# Fitting a minibinder to a NUDIX hydrolase

The surface in question was a long groove between strands of a NUDIX hydrolase from Actinomycetes, together with the loops and helices beside it. A 71-residue minibinder laid a strand into that groove and rested its helices nearby.

Target: MMLHRKTDELTQWEIPGGKLEPGEEPEQTAVRELREEVGVEVDIERRLGEREFFQGDCRMVYTWFLAAITSGRPEPLEPIHDRLSYHHVAEWADMVDQLSPNSRNFISEVSRGGISL

Starting binder: RSLLDAVDRDPNRFFVQLHASGGELTPADRERLRRQAEEAVREFAAAHGGTEAEARERLRRLGAPLDLPPR

Backbone model:
């Protein structure tokens, strides 16, 4: 599942999620963000891994999860997202120019075996 | 790969991504990230065949952040 961000200056596909909040466990953040962005309740089935990347001069830490829907039907609930779609992982390699930096980082980790499923 | 196929075919399962700022890059951070990039290239070559140079180029096409120069 990916969300399509469309603004006047930016159009990209991205993996659902968001920024970790102070005082919130990563799993709680994931559940909250999915409720807000796609309107579903989920179980976090697996913590897939954590990796450092850089964006400009800033160190970024990314955490990935596998989620399963327990309630609701996914839809793009935030104004910045105009579409929700399912893409095969193999299709992501052919659309890298359309992916957010965060989503590209995930694909590179899956492709190199850094995220073992 | 069978697990990836199962996730791709199951509309009730998907990936979630969270991020946090780790602060400004230090020289130690740069060295660690450079080593991680070299390891990623080696692991990709081992998994898919070919040279490390070929693996590096294929990872760049996938968007991997390999651009930190070596020391």
């Amino acid at each position: 599942m990916m969300l399509h961000r469309k603004t006047d200056e930016l159009t990209q596909w991205e993996i659902p999620g968001g920024k970790l909040e102070p005082g919130e466990e990563p799993e709680q953040t994931a559940v909250r963000e999915l409720r807000e962005e796609v309107g579903v309740e989920v179980d976090i089935e697996r913590r897939l891994g954590e990796r450092e990347f850089f964006q400009g001069d800033c160190r970024m830490v990314y955490t990935w999860f596998l989620a399963a829907i327990t309630s609701g039907r996914p839809e793009p609930l935030e104004p910045i997202h105009d579409r929700l779609s399912y893409h095969h992982v193999a299709e992501w390699a052919d659309m890298v120019d359309q992916l957010s930096p965060n989503s590209r980082n995930f694909i590179s980790e899956v492709s190199r075996g850094g995220i073992s499923l | 790969r069978s697990l990836l196929d199962a996730v791709d075919r199951d509309p009730n399962r998907f990936f979630v991504q969270l991020h946090a700022s780790g602060g400004e890059l230090t020289p130690a951070d740069r060295e660690r990230l450079r080593r991680q990039a070299e390891e990623a290239v080696r692991e990709f070559a081992a998994a898919h065949g070919g040279t490390e140079a070929e693996a590096r180029e294929r990872l760049r096409r996938l968007g991997a952040p390999l651009d930190l120069p070596p020391r």

Nothing here was measured: every structure and binding outcome is a computed prediction. Each trial modified the incumbent, the best design so far. Substituted residues always belong to the binder, and their contact partners to the target.

## 1. Q17P

Q17, in the binder's strand, touched I15, Y62, W64 and N102, hydrogen bonding to W64 and the backbones of P16 and G18. With Q17P, the binder was predicted to bind as before, so the incumbent stayed. Proline, lacking a backbone NH, lost the P16 bond, along with Y62 and W64. The contacts do not explain this tolerance.

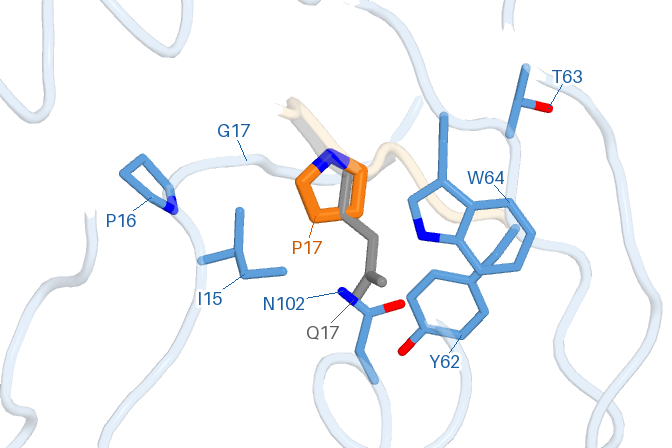
Q17P near target P16, Y62 and W64, with the old side chain gray, the new one orange and target residues blue. Throughout, dashed lines are the polar contacts of just the one model drawn; some don't hold up in repeat predictions, and the text doesn't count them.

## 2. F15W and L25M

F15 sat among hydrophobic L48, L66, V89, W92, F106 and L117, while loop residue L25 touched F54 and D57 through R59. Predicted binding under both substitutions was preserved, and neither was kept. Tryptophan retained every partner except V89, and methionine held F54 and the D57 backbone bond, which apparently sufficed.

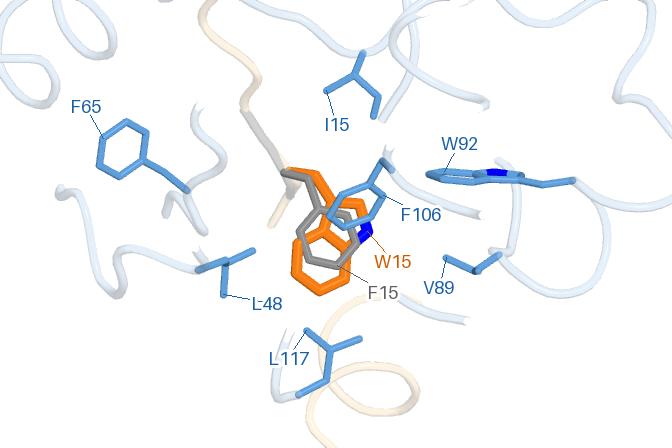
F15W among target L48, V89, W92 and F106.

## 3. L33M and L59E

Helical L33 lay against E52 and F54; L59 only grazed S108 and R112. When both substitutions entered the incumbent, modelled binding was essentially unchanged, and they were dropped. Methionine added F53 and glutamate found no lasting partner, suggesting a minor exchange of contacts.

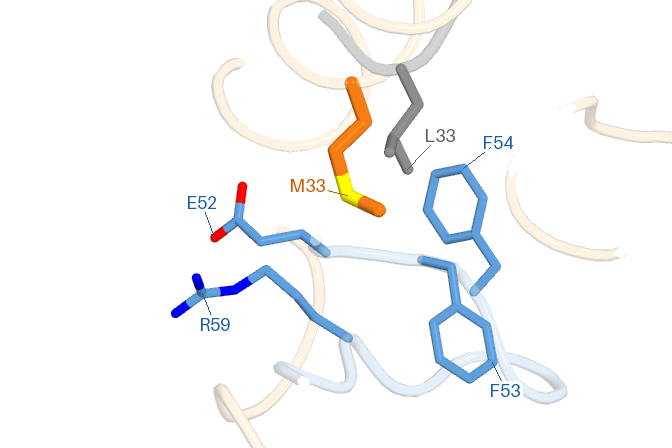
L33M beside target E52, F53 and F54.

## 4. G22Q

G22, late in the strand, hydrogen bonded to R59 through its backbone. Carrying G22Q, the binder was expected to bind just as readily, and the incumbent stood. Glutamine kept the backbone pairing and leaned against R59 and V61, so there seemed to be room but little reward.

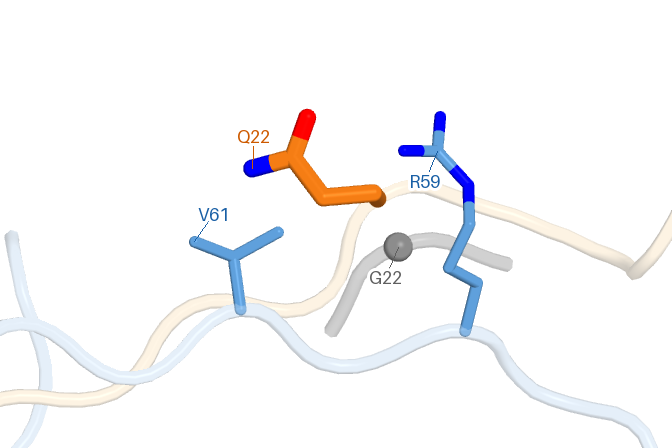
G22Q beside target R59 and V61.

## 5. R13E and Q36T

R13, at the strand's start, touched A68 and formed a salt bridge with E45; Q36 brushed R51 and E52. Predicted binding under the pair was impaired, and both were rejected. No reliable complex emerged. Placing a negative charge beside E45 was a plausible cause, though Q36T could have contributed.

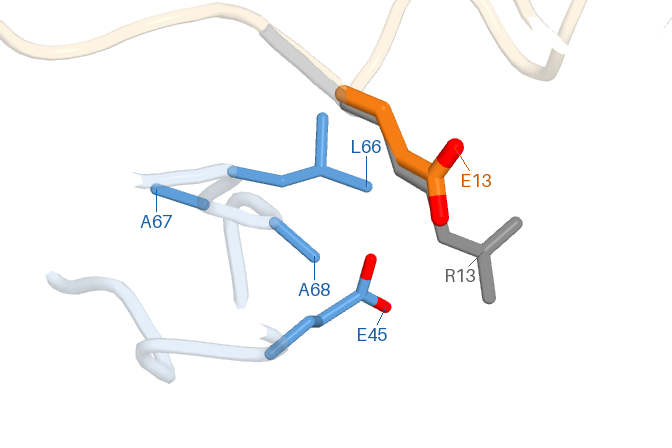
R13E near target E45 and A68.

## 6. F44Y and G63W

Helical F44 rested against S111 and R112, and loop residue G63 skimmed V96, R104 and N105. When these substitutions were introduced, computed binding hardly moved, and neither was retained. Tryptophan reached R51 and N105 and hydrogen bonded to S108, while tyrosine merely brushed S111. Gain and loss may have cancelled.

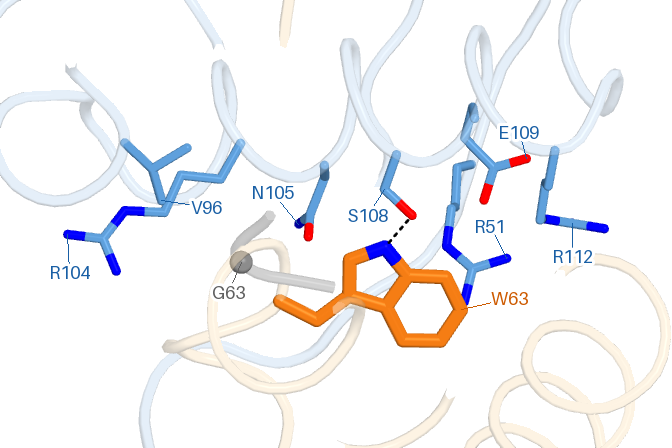
G63W near target R51, N105 and S108.

## 7. F15K and R61W

F15 occupied the hydrophobic pocket around W92, whereas R61 had only a glancing contact with V96. With both replaced, the binder was predicted to bind less readily, and the incumbent remained. The complex could not be modelled confidently. Burying a charged lysine is costly and was the likelier cause, although it was not tested alone.

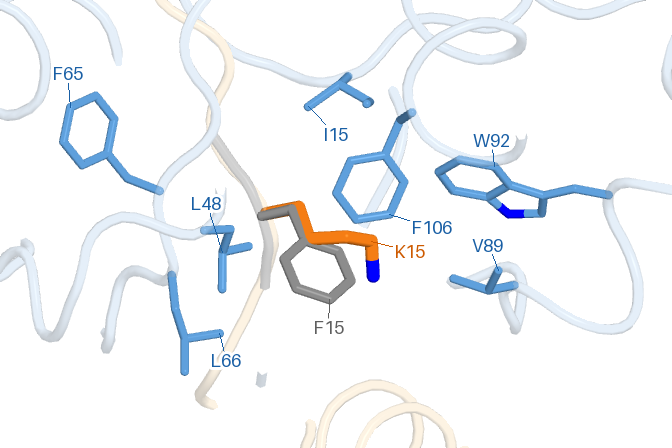
F15K among target L48, W92 and F106.

## 8. A64F

Loop residue A64 just reached S108. Predicted binding under A64F was preserved, and the substitution was set aside. The ring met F53, S108 and R112, but extra contact at this partly polar edge apparently counted for little.

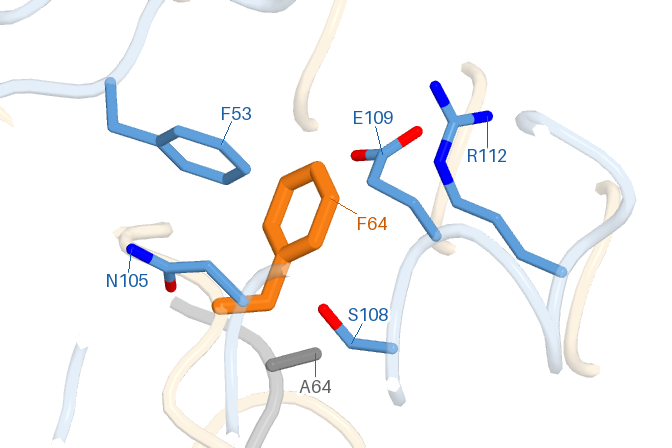
A64F near target F53, S108 and R112.

## 9. F15Y and A64H

These substitutions replaced the pocket's phenylalanine and the alanine beside S108. When they entered the incumbent, expected binding stayed about level, and neither went forward. Tyrosine held every pocket partner except W92, while histidine touched S108 and hydrogen bonded to E109. The pocket seemed to accept various aromatic rings.

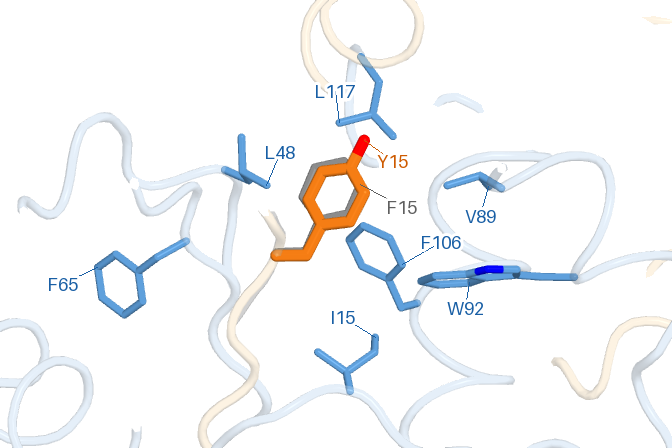
F15Y among target L48, V89, W92 and F106.

## 10. L4A, L18M and D67E

L4, in the first helix, touched L117. Strand residue L18 lay among G17, L20, P26, T29, A30 and F65, and D67 had no steady partner. With all three replaced, the binder was predicted to bind more readily and became the incumbent.

Alanine met V89, glutamate grazed F54, and methionine kept leucine's partners except L20. Nearby, binder F14 gained P16 and binder V16 traded A30 for F65. Flexible methionine may have let the strand settle, but no substitution could be credited individually.

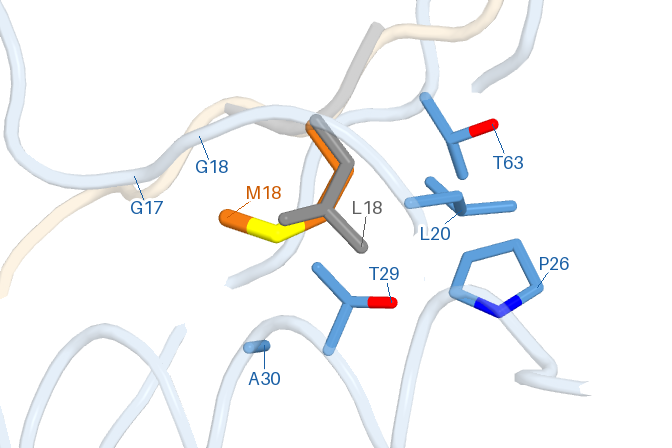
L18M among target G17, P26, T29 and A30.

## 11. L3F, F14Y and L25M

L3 touched R46 and L117, F14 nestled among M1, P16, L34, A67 and I69, and L25 lay by F54. Predicted binding under this trio was severely impaired, and it was discarded. No dependable placement was found. Since L25M had been tolerated earlier, suspicion fell on a bulkier ring at position 3 or a hydroxyl in the hydrophobic surroundings of position 14.

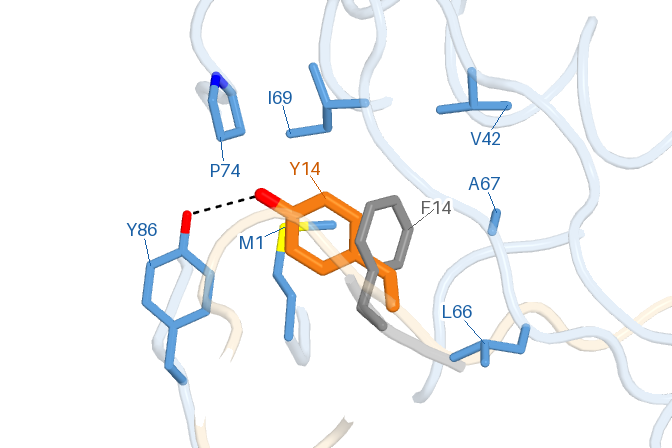
F14Y near target M1, A67 and I69.

## 12. H19T and E24P

H19 paired with the backbones of G18 and L20 and touched K19, M60 and Y62; loop residue E24 sat near the like-charged D57. When both substitutions were introduced, modelled binding improved, giving a new incumbent.

Threonine kept the backbone pairing and Y62, while proline only brushed D57. Threonine's preference for strands, a stiffer loop or relief of charge repulsion could each have helped.

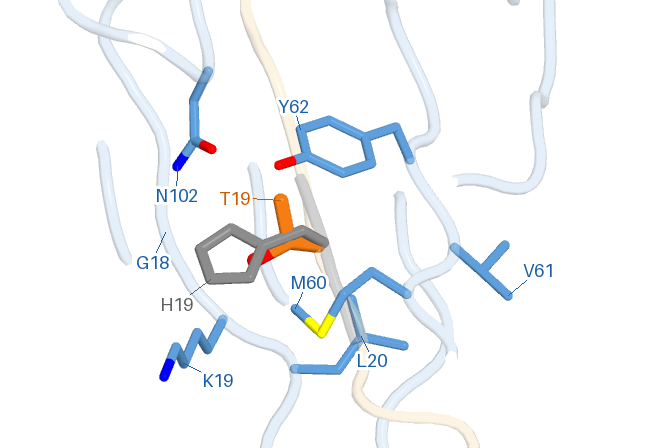
H19T near target G18, L20 and Y62.

## 13. G63Y

G63 now lay lightly against R104 and N105. Carrying G63Y, the binder was expected to bind less readily, so glycine stayed. Tyrosine met F53 and S108 and hydrogen bonded to E109, while binder L33 lost F53 and binder L25 lost C58. Perhaps the ring displaced its neighbors, though tryptophan had been tolerated alongside F44Y in an earlier incumbent, so size alone was no explanation.

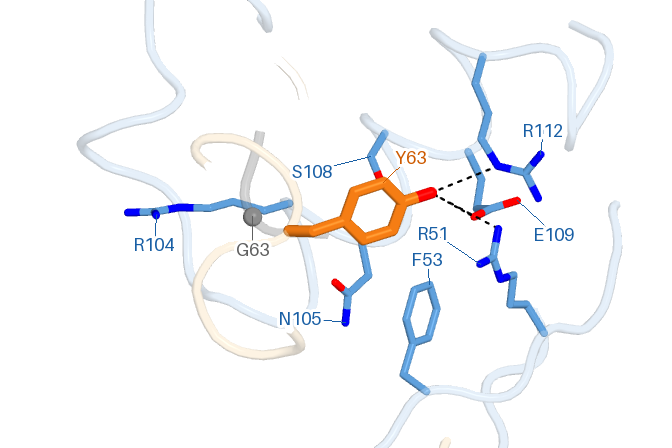
G63Y near target F53, S108 and E109.

## 14. N12L and R13S

N12 paired with the backbone of I69, next to R13's salt bridge with E45. Predicted binding under these substitutions was greatly impaired, and both were rejected. Leucine lost I69, only grazing A67 and Y86, and serine offered E45 just a hydrogen bond. Binder A4 and D8 also lost V89, suggesting that this whole end had loosened.

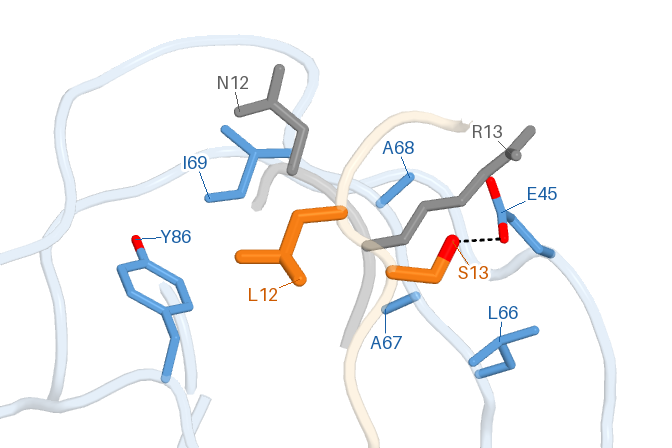
R13S and N12L near target E45, I69 and Y86.

## 15. A47L

A47, in the second helix, made no lasting target contact. When A47L was introduced, computed binding improved, and this design became the incumbent. Leucine only skimmed S111, R112 and G113, too little to explain the gain clearly; it may have steadied the binder's own helix.

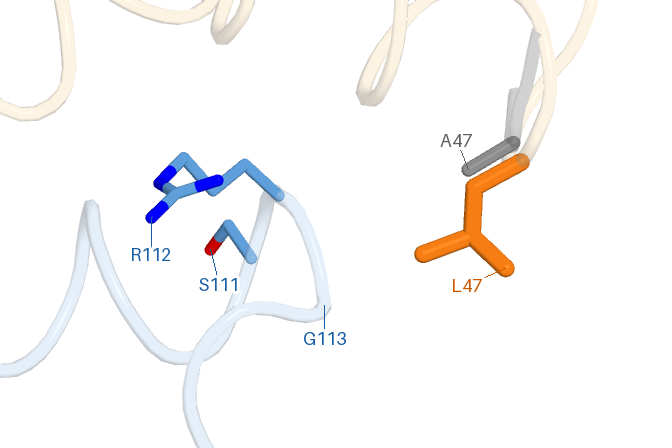
A47L near target S111, R112 and G113.

## 16. G22Q

G22 still paired with the backbone of R59. With G22Q in this later incumbent, the binder was predicted to bind as before, and glycine remained. Glutamine again met R59 and V61, and binder D29 gained a salt bridge with R59, apparently too exposed to matter much.

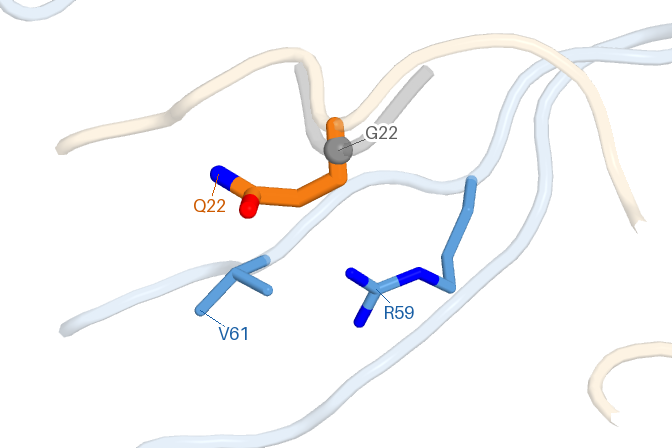
G22Q next to target R59 and V61.

## 17. F44Y

F44 lay against S111 and R112. Predicted binding under F44Y alone was preserved, leaving the incumbent in place. Tyrosine kept both contacts, and this polar edge presumably accommodated its hydroxyl.

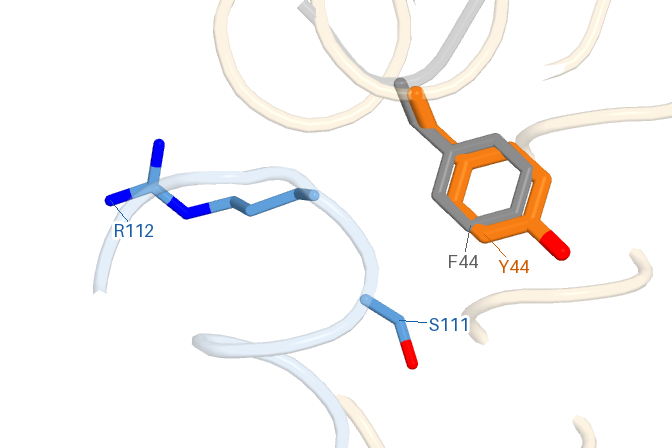
F44Y beside target S111 and R112.

## 18. F15I

F15 now touched L48, L66, W92, F106 and L117. When F15I was introduced, modelled binding improved, and the substitution was kept. Isoleucine met L48, V89, W92 and F106, while the binder's first helix gained contacts: L3 with L66, A4 with L117 and V7 with V89. A smaller, strand-favoring hydrophobic residue probably let that helix fit more closely.

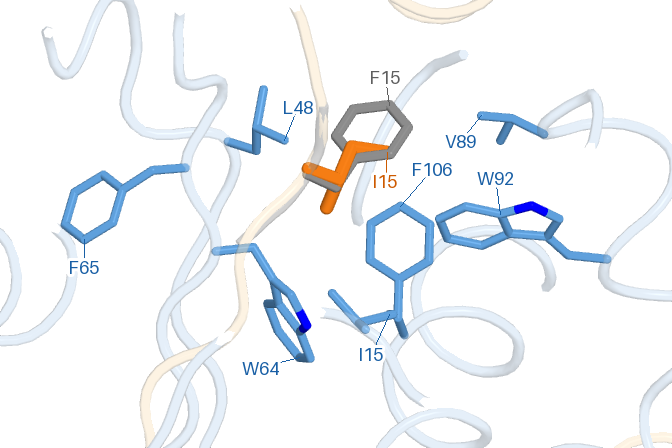
Binder F15I among target L48, V89, W92 and F106.

## 19. A6E, D29S and L47H

A6 grazed L66, D29 sat near the like-charged E52, and L47 skimmed S111 through G113. With all three replaced, the binder was predicted to bind less readily, and the incumbent held. Glutamate bridged to R46 but approached negative E45, serine touched R59, and histidine met G113. The new repulsion or the loss of leucine may have been responsible.

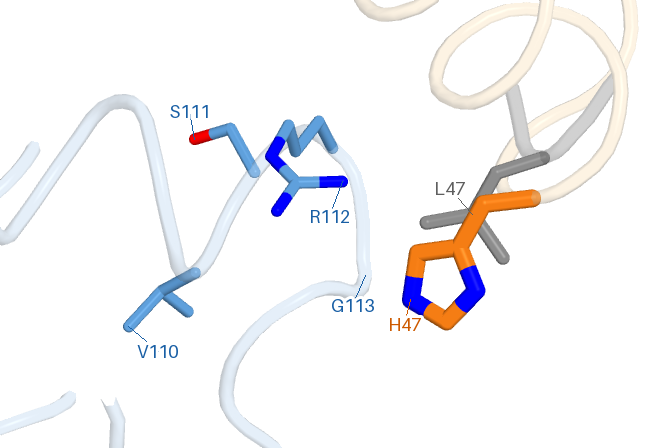
L47H near target S111, R112 and G113.

## What this target wants

The best design came from trial 18 and carried L4A, F15I, L18M, H19T, E24P, A47L and D67E. It was predicted to bind far better than the start, with a confidently modelled interface.

Final binder: RSLADAVDRDPNRFIVQMTASGGPLTPADRERLRRQAEEAVREFAALHGGTEAEARERLRRLGAPLELPPR

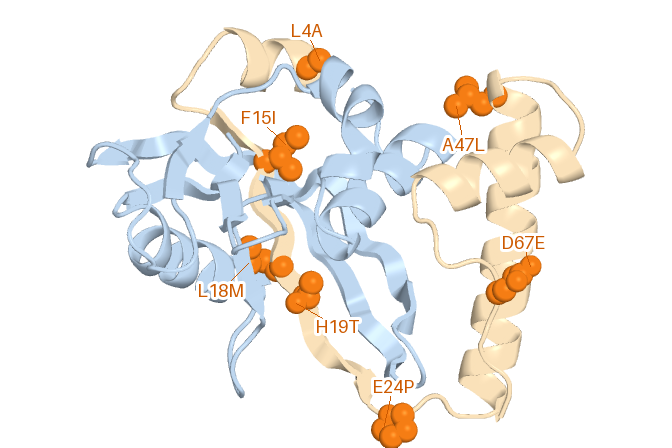
The final complex, with the target pale blue, the binder pale orange and side chains differing from the start as orange spheres.

The predictions favored a binder strand running from about position 12 to 23, paired with the target's backbone on both sides. They favored hydrophobic side chains at binder positions 14, 15, 16 and 18, with isoleucine preferred over phenylalanine in the target's L48, V89, W92 and F106 pocket. Binder N12 and R13 appeared worth preserving, the latter for its positive charge beside target E45. Binder L25 and L33 covered target F54, and leucine beat alanine at position 47. M18, T19 and P24 were favored only as parts of combinations.

The predictions argued against tyrosine at binder position 63 and, less certainly because substitutions came together, against charge at 15, acids near target E45, and added bulk at 3 or a hydroxyl at 14. Larger side chains at binder positions 22 and 64 added contacts without improving predicted binding.